Recognition of Ordospora frataxin by a minibinder

A protein surface that mixes nonpolar, polar and charged groups poses a chemical problem: a partner must cover the nonpolar side chains while compensating the others for the water they lose. This site on frataxin from Ordospora, formed by β-strands and nearby loops, presented such a surface to an 86-residue minibinder.

Target sequence: MKQETEGMVSKVLYHKLANNALEALSERLDDEFIDAEQDYKDGNLQVKIQDIGEYVFNKQPYTMQIWASSPVTGPRKFDINRDGWTDSRSGVSLQSYIDRELEQIKMKQKRTSNGQ

Starting binder sequence: DEDYIEAKMKHPLSPHQLAMIDEFLEDFKKLGLEAKKIEEKNGNYSFVFKKSKNFKDNLEKALEMLKSFKGFNFADFIELLEKLLQ

Predicted structure:
């Protein structure tokens, strides 16, 4: 039986895990921001949040990553490993990243909401 | 001096676009496509690519990488790279 051990994740598994991660993000952001405009298709999740900007989360199959583009903090790349999705440079989990982003967004939206 | 190709952006890049392009350039280097980002006097950007034996092949792989990414709008950057193949 021939098997390469160099790869930690196959492309099939990558797509399954990445799709699950984007679906969970879509559900979480939909729950947090009822008025945000979402478009989720073809491994691309776009969330436009009033007065904050647009988040984009995208599968990057070429490198087997998820890339995030934040209007607040800029881009991040997340690798998949057995412990989940982690920032390729800092090791910070995708969950912690989102928690931090949501905190910043809620602080800005609270100020904007009160000003209306 | 060295064989290189310079290509200039048609429009200014946002800070988010610049940061994302920096990440792509790091990945391009892994594909064998070495490039430097240069800020012009008007605040716009150009890119200097080192020509190599496999330049066109590596550029095609870089475009495949960019086109597989369906997120942030990189249409102008894709167009810039496609012109280098012409």
């Amino acid at each position: 039986m021939k098997q390469e051990t160099e790869g930690m994740v196959s492309k099939v598994l990558y797509h399954k895990l990445a799709n699950n991660a984007l679906e969970a993000l879509s559900e979480r952001l939909d729950d947090e921001f009822i008025d945000a405009e979402q478009d989720y298709k073809d491994g691309n999740l776009q969330v436009k949040i009033q007065d904050i900007g647009e988040y984009v989360f995208n599968k990057q199959p070429y490198t087997m990553q998820i890339w995030a583009s934040s209007p607040v903090t800029g881009p991040r790349k997340f690798d998949i490993n057995r412990d989940g999705w982690t920032d390729s440079r800092s090791g910070v989990s995708l969950q912690s990243y989102i928690d931090r982003e949501l905190e910043q967004i809620k602080m800005k939206q609270k100020r904007t909401s009160n000003g209306q | 001096d060295e064989d290189y190709i310079e290509a200039k952006m048609k429009h200014p890049l946002s800070p988010h676009q610049l940061a994302m392009i920096d990440e792509f350039l790091e990945d391009f280097k892994k594909l064998g496509l070495e490039a430097k980002k240069i800020e012009e006097k008007n605040g716009n950007y150009s890119f200097v690519f080192k020509k190599s034996k496999n330049f066109k092949d590596n550029l095609e792989k870089a475009l495949e990488m960019l086109k597989s990414f369906k997120g942030f709008n990189f249409a102008d950057f894709i167009e810039l790279l496609e012109k280098l193949l012409q």

All structures and outcomes described here came from computational prediction, and none was measured. In the starting model, the binder's first helix lay against target Trp67, Ser69, Pro75 and Lys77, while its second helix and the following loop met target Asn58, Gln60 and Tyr62. Each candidate was a mutant of the running best, initially the starting binder, and was compared with it.

1. G71S was predicted to be very harmful. Binder Gly71, in the loop after the second helix, had only grazed target Asn44 and Gln46, yet with serine there the binder could not be placed reliably on the target. Glycine fits tight spaces and adopts backbone angles that other residues find costly, so the loop may have depended on one of those properties.

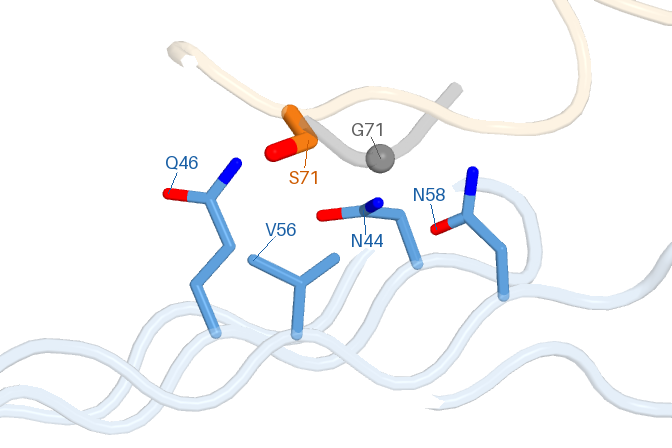
G71S near target Asn44, Gln46, Val56 and Asn58, with the old residue in gray, the new one in orange and target residues in blue. In every panel, a dashed line is a polar contact in that particular model; only those that persist from model to model count as bonds in the text.

2. S68P made the modelled interaction much weaker. Ser68, in the binder's second helix, had formed a hydrogen bond with target Gln60, and the proline candidate yielded no trustworthy bound structure. Proline removes the hydroxyl, but it also lacks a backbone NH and constrains the chain, so distortion of the helix end was a plausible cause.

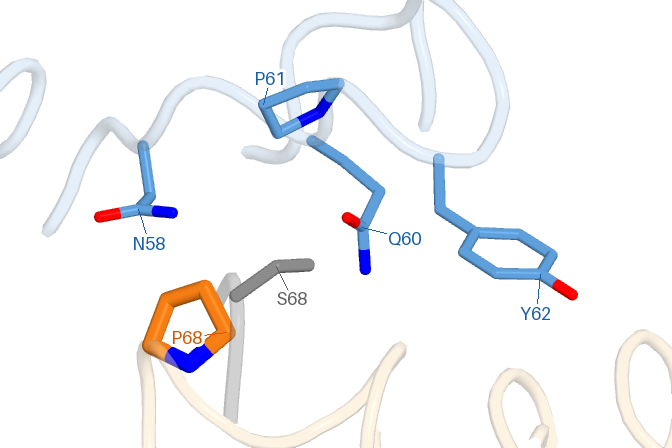
S68P laid onto the earlier design's pose, with target Asn58, Gln60, Pro61 and Tyr62.

3. F69S was predicted to be harmless, though it brought no gain. In the binder's loop, Phe69 had rested against target Asn58, Gln60 and Trp67; serine instead formed a hydrogen bond to the backbone of target Lys59. Backbone hydrogen bonds between binder Glu23 and target Lys77, and between binder Lys70 and target Asn58, also disappeared. The new bond may have offered some compensation, but the contacts did not fully explain the tolerance. Phe69 was retained.

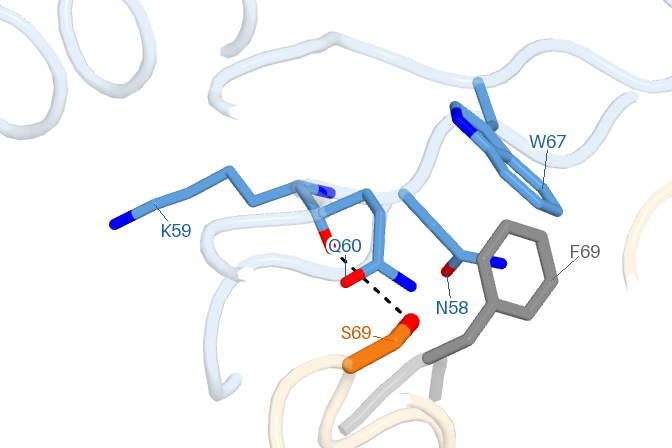
F69S with target Asn58, Lys59, Gln60 and Trp67.

4. With E23K, the modelled interaction became far weaker. Glu23, in the binder's first helix, had lain against target Trp67, Pro75 and Lys77, engaging Lys77 through both a salt bridge and a backbone hydrogen bond. No dependable binding geometry emerged for the mutant. Reversing the charge probably turned attraction to the target lysine into repulsion.

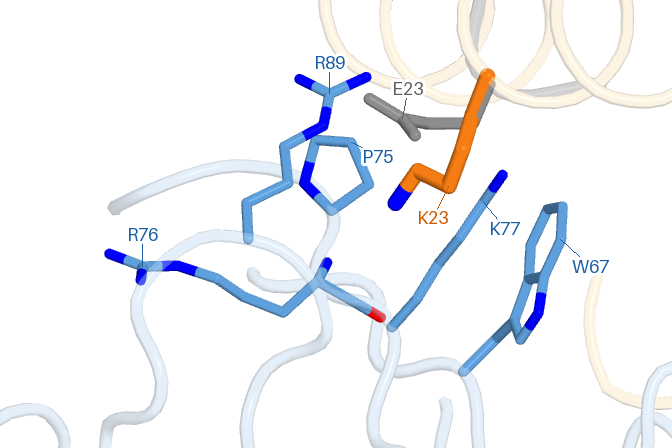
E23K laid onto the earlier design's pose, with target Trp67, Pro75, Arg76, Lys77 and Arg89.

5. E23R was also predicted to be very harmful. In place of the glutamate's defined pairing with target Lys77, it left the binder's whole position uncertain. Arginine offers more hydrogen-bond donors than lysine but carries the same charge, which suggested that a cation was unsuited to this basic part of the target.

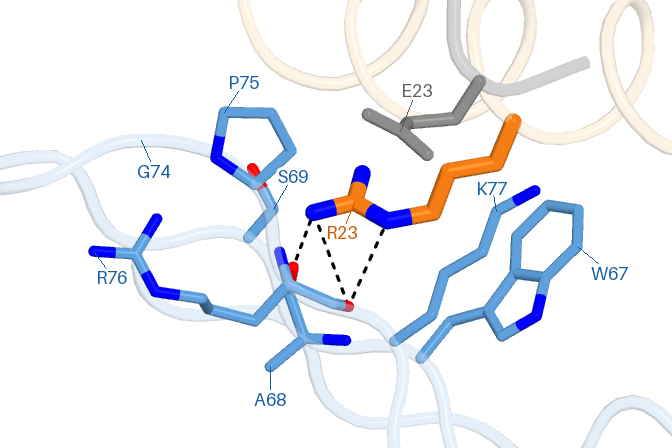
E23R with target residues including Trp67, Ser69, Pro75, Arg76 and Lys77.

6. H16Q strengthened the modelled interaction. His16, in the binder's first helix, had made only marginal contact with target Ser69. Glutamine formed hydrogen bonds with that serine and with the backbone of target Glu54. Its flexible side chain ends in an amide that can both donate and accept, and it probably reached partners that the histidine ring could not. This candidate became the running best.

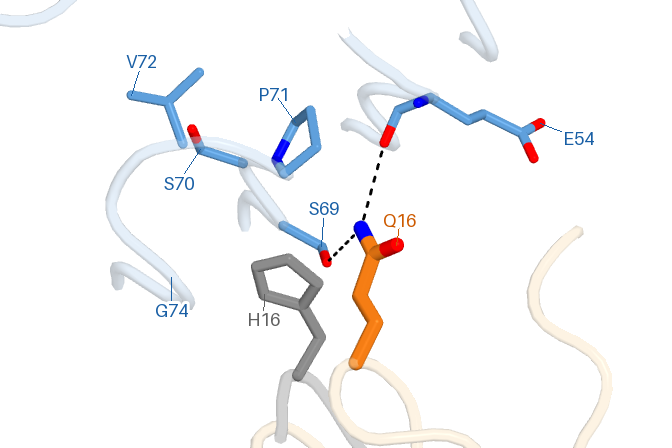
H16Q with target residues including Glu54, Ser69, Ser70 and Pro71.

7. F72L was predicted to be very helpful. At this binder loop position, both phenylalanine and leucine sat against target Val56. Elsewhere, binder Gln16 gained contact with target Pro71, while binder Glu23 lost contact with target Trp67. The smaller, branched leucine may have fitted the valine better and let the binder settle, although these modest changes did not account for so large a gain. The running best now carried H16Q+F72L.

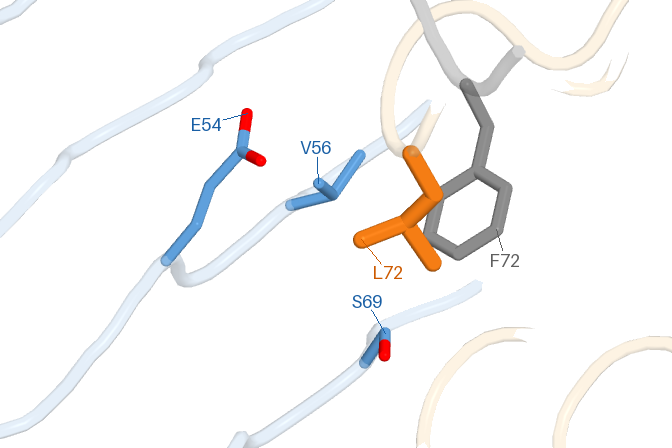
F72L with target Glu54, Val56 and Ser69.

8. E23D greatly weakened the modelled interaction. Binder Glu23 by now formed salt bridges with target Lys77 and Arg89, and aspartate preserved them, along with contact with target Pro75. However, the packing against Lys77 and the backbone hydrogen bond to it were lost. Binder Met20 also parted from target Trp67, and binder Leu31 from target Tyr62. Negative charge alone thus seemed insufficient: glutamate's extra methylene probably allowed ion pairing without disturbing the rest of the interface.

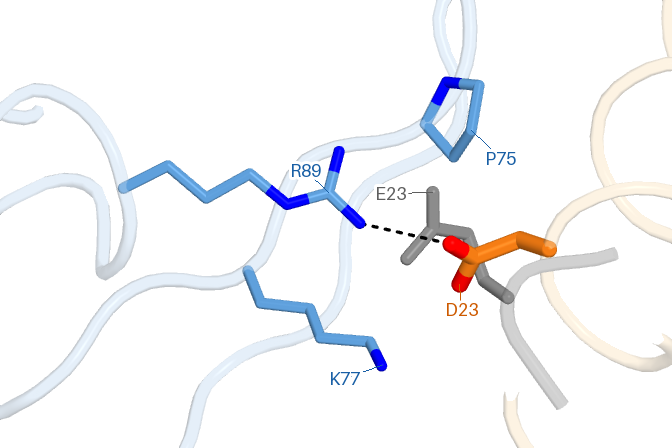
E23D with target Pro75, Lys77 and Arg89.

9. K61E left the modelled interaction about as strong as before. Lys61, in the binder's second helix, had brushed target Tyr62, whereas glutamate found no lasting partner. Binder Leu31 lost its contact with that tyrosine, and binder Met65 its backbone hydrogen bond with target Gln60. These contacts apparently contributed little on balance. The mutation was not carried forward.

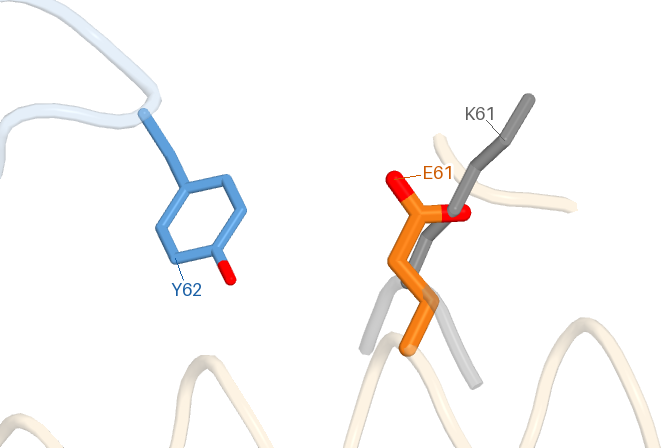
K61E with target Tyr62.

10. D27E was predicted to be helpful. Asp27, in the binder's first helix, already touched target Trp67 and formed a salt bridge with target Lys77. Glutamate kept these interactions and also packed against the lysine, while neighboring binder Glu26 gained a salt bridge to it. The longer side chain probably offered more nonpolar surface to the lysine's hydrocarbon stem while holding the charges together. The running best became H16Q+D27E+F72L.

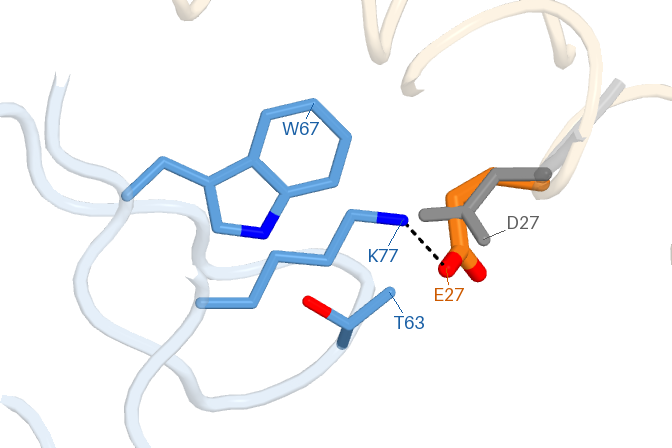
D27E with target Thr63, Trp67 and Lys77.

11. H11T made no appreciable difference to predicted binding. Neither histidine nor threonine at this binder loop position had a persistent contact with the target, which was consistent with the outcome. Binder Glu23 regained contact with target Trp67, without evident benefit, and His11 stayed.

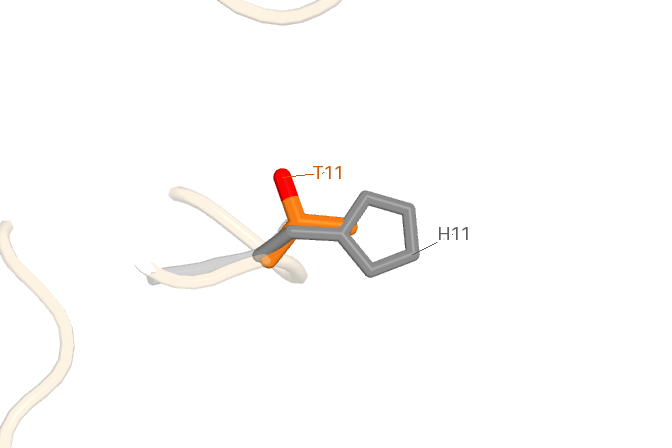
H11T, with no target residue close enough to be drawn.

12. A19G was predicted to be harmless. The methyl group of Ala19, in the binder's first helix, had rested on target Pro75, which glycine scarcely reached. Although glycine also tends to destabilize helices, neither that tendency nor the reduced contact appeared to matter much here. With nothing gained, the running best kept alanine.

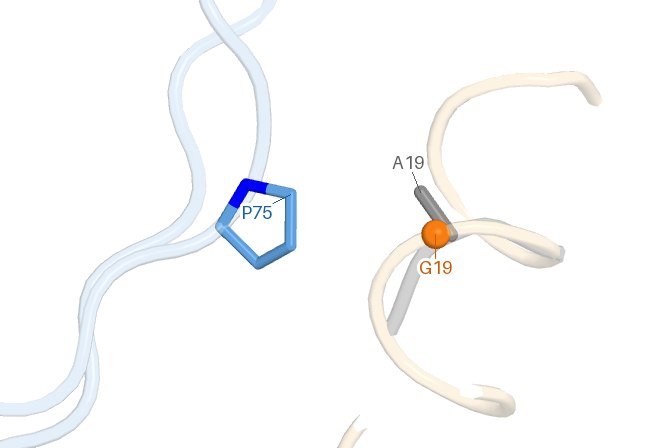
A19G with target Pro75.

13. After F24L, the modelled interaction was weaker. Phe24, in the binder's first helix, had lain against target Trp67. Leucine still touched it, but the salt bridge between binder Glu26 and target Lys77 was lost. A phenyl ring may have matched the broad indole surface better, or held the helix in a better position for ion pairing. Phe24 remained.

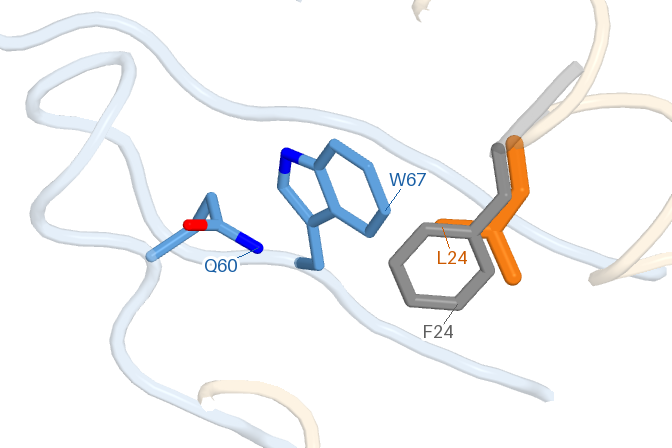
F24L with target Gln60 and Trp67.

14. K36E was predicted to be neutral. This position lay in the binder's second strand, where neither side chain engaged the target consistently. The charge reversal was probably tolerated because it had no close partner across the interface, and it was not adopted.

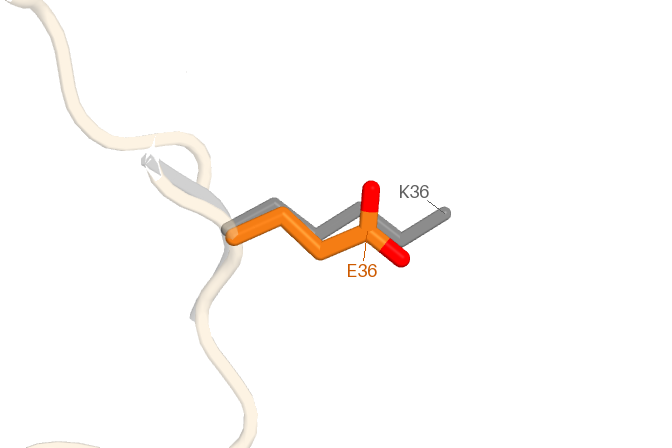
K36E, with no target residue near enough to be shown.

15. L72S made the modelled interaction much weaker. Binder Leu72 had covered target Val56, whereas serine maintained no contact with the target. New contacts between binder Glu23 and target Trp67, and between binder Glu64 and target Tyr62, did not make up the difference. Taken with the phenylalanine result, this suggested a need for a nonpolar side chain of intermediate size, with serine too short and polar to serve.

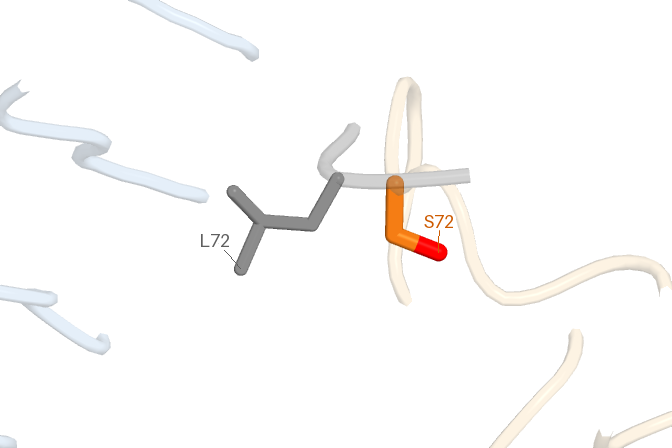
L72S, with the old binder laid onto the new pose and no target residue close enough to be drawn.

16. S68G left predicted binding essentially unchanged. Binder Ser68 had made a backbone hydrogen bond with target Asn58 and a hydrogen bond with target Gln60; glycine kept only a glancing contact with Asn58. Those bonds therefore seemed dispensable, and the earlier harm from proline more likely arose from its ring and backbone constraints than from loss of the hydroxyl. Serine was retained.

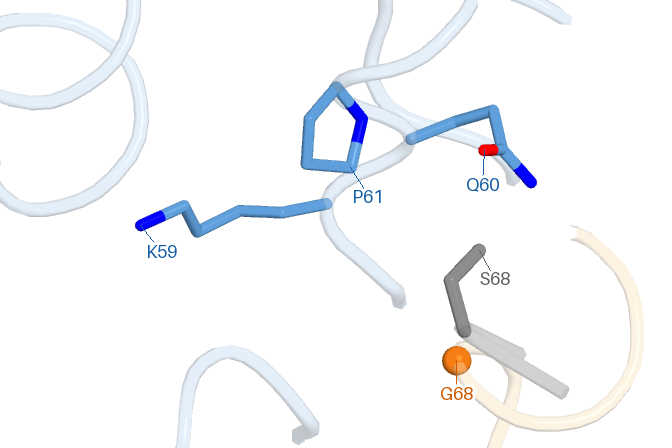
S68G with target Lys59, Gln60 and Pro61.

The best design overall carried H16Q+D27E+F72L. Its modelled interaction was much stronger than that of the starting binder, and its interface was predicted with confidence.

Final binder sequence: DEDYIEAKMKHPLSPQQLAMIDEFLEEFKKLGLEAKKIEEKNGNYSFVFKKSKNFKDNLEKALEMLKSFKGLNFADFIELLEKLLQ

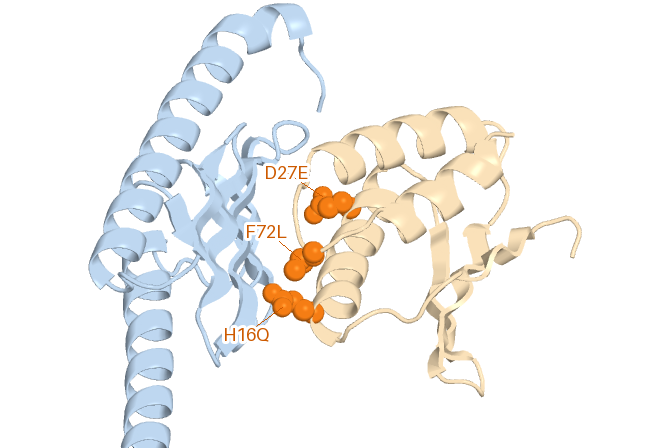
The whole final complex, with the target in pale blue, the binder in pale orange and the side chains changed by H16Q+D27E+F72L as orange spheres.

The predictions favored a binder whose first helix presented long acidic side chains to target Lys77 and Arg89. Glutamate outperformed aspartate at binder positions 23 and 27, in each case combining a salt bridge with packing against the lysine. On the same helix, they favored glutamine at position 16, hydrogen-bonded to target Ser69 and the backbone of target Glu54, and aromatic phenylalanine over leucine at position 24, against target Trp67. At binder position 72 that preference was reversed, with leucine the best of the partners tried for target Val56.

The changes to avoid, by these predictions, were a positive charge or a shortened acid at binder position 23, proline at 68, serine in place of Gly71, and a small polar residue at 72. Binder positions 11, 19, 36, 61 and 69 each tolerated the one substitution tried, as position 68 tolerated glycine, so even a residue with visible contacts did not always carry the predicted interaction.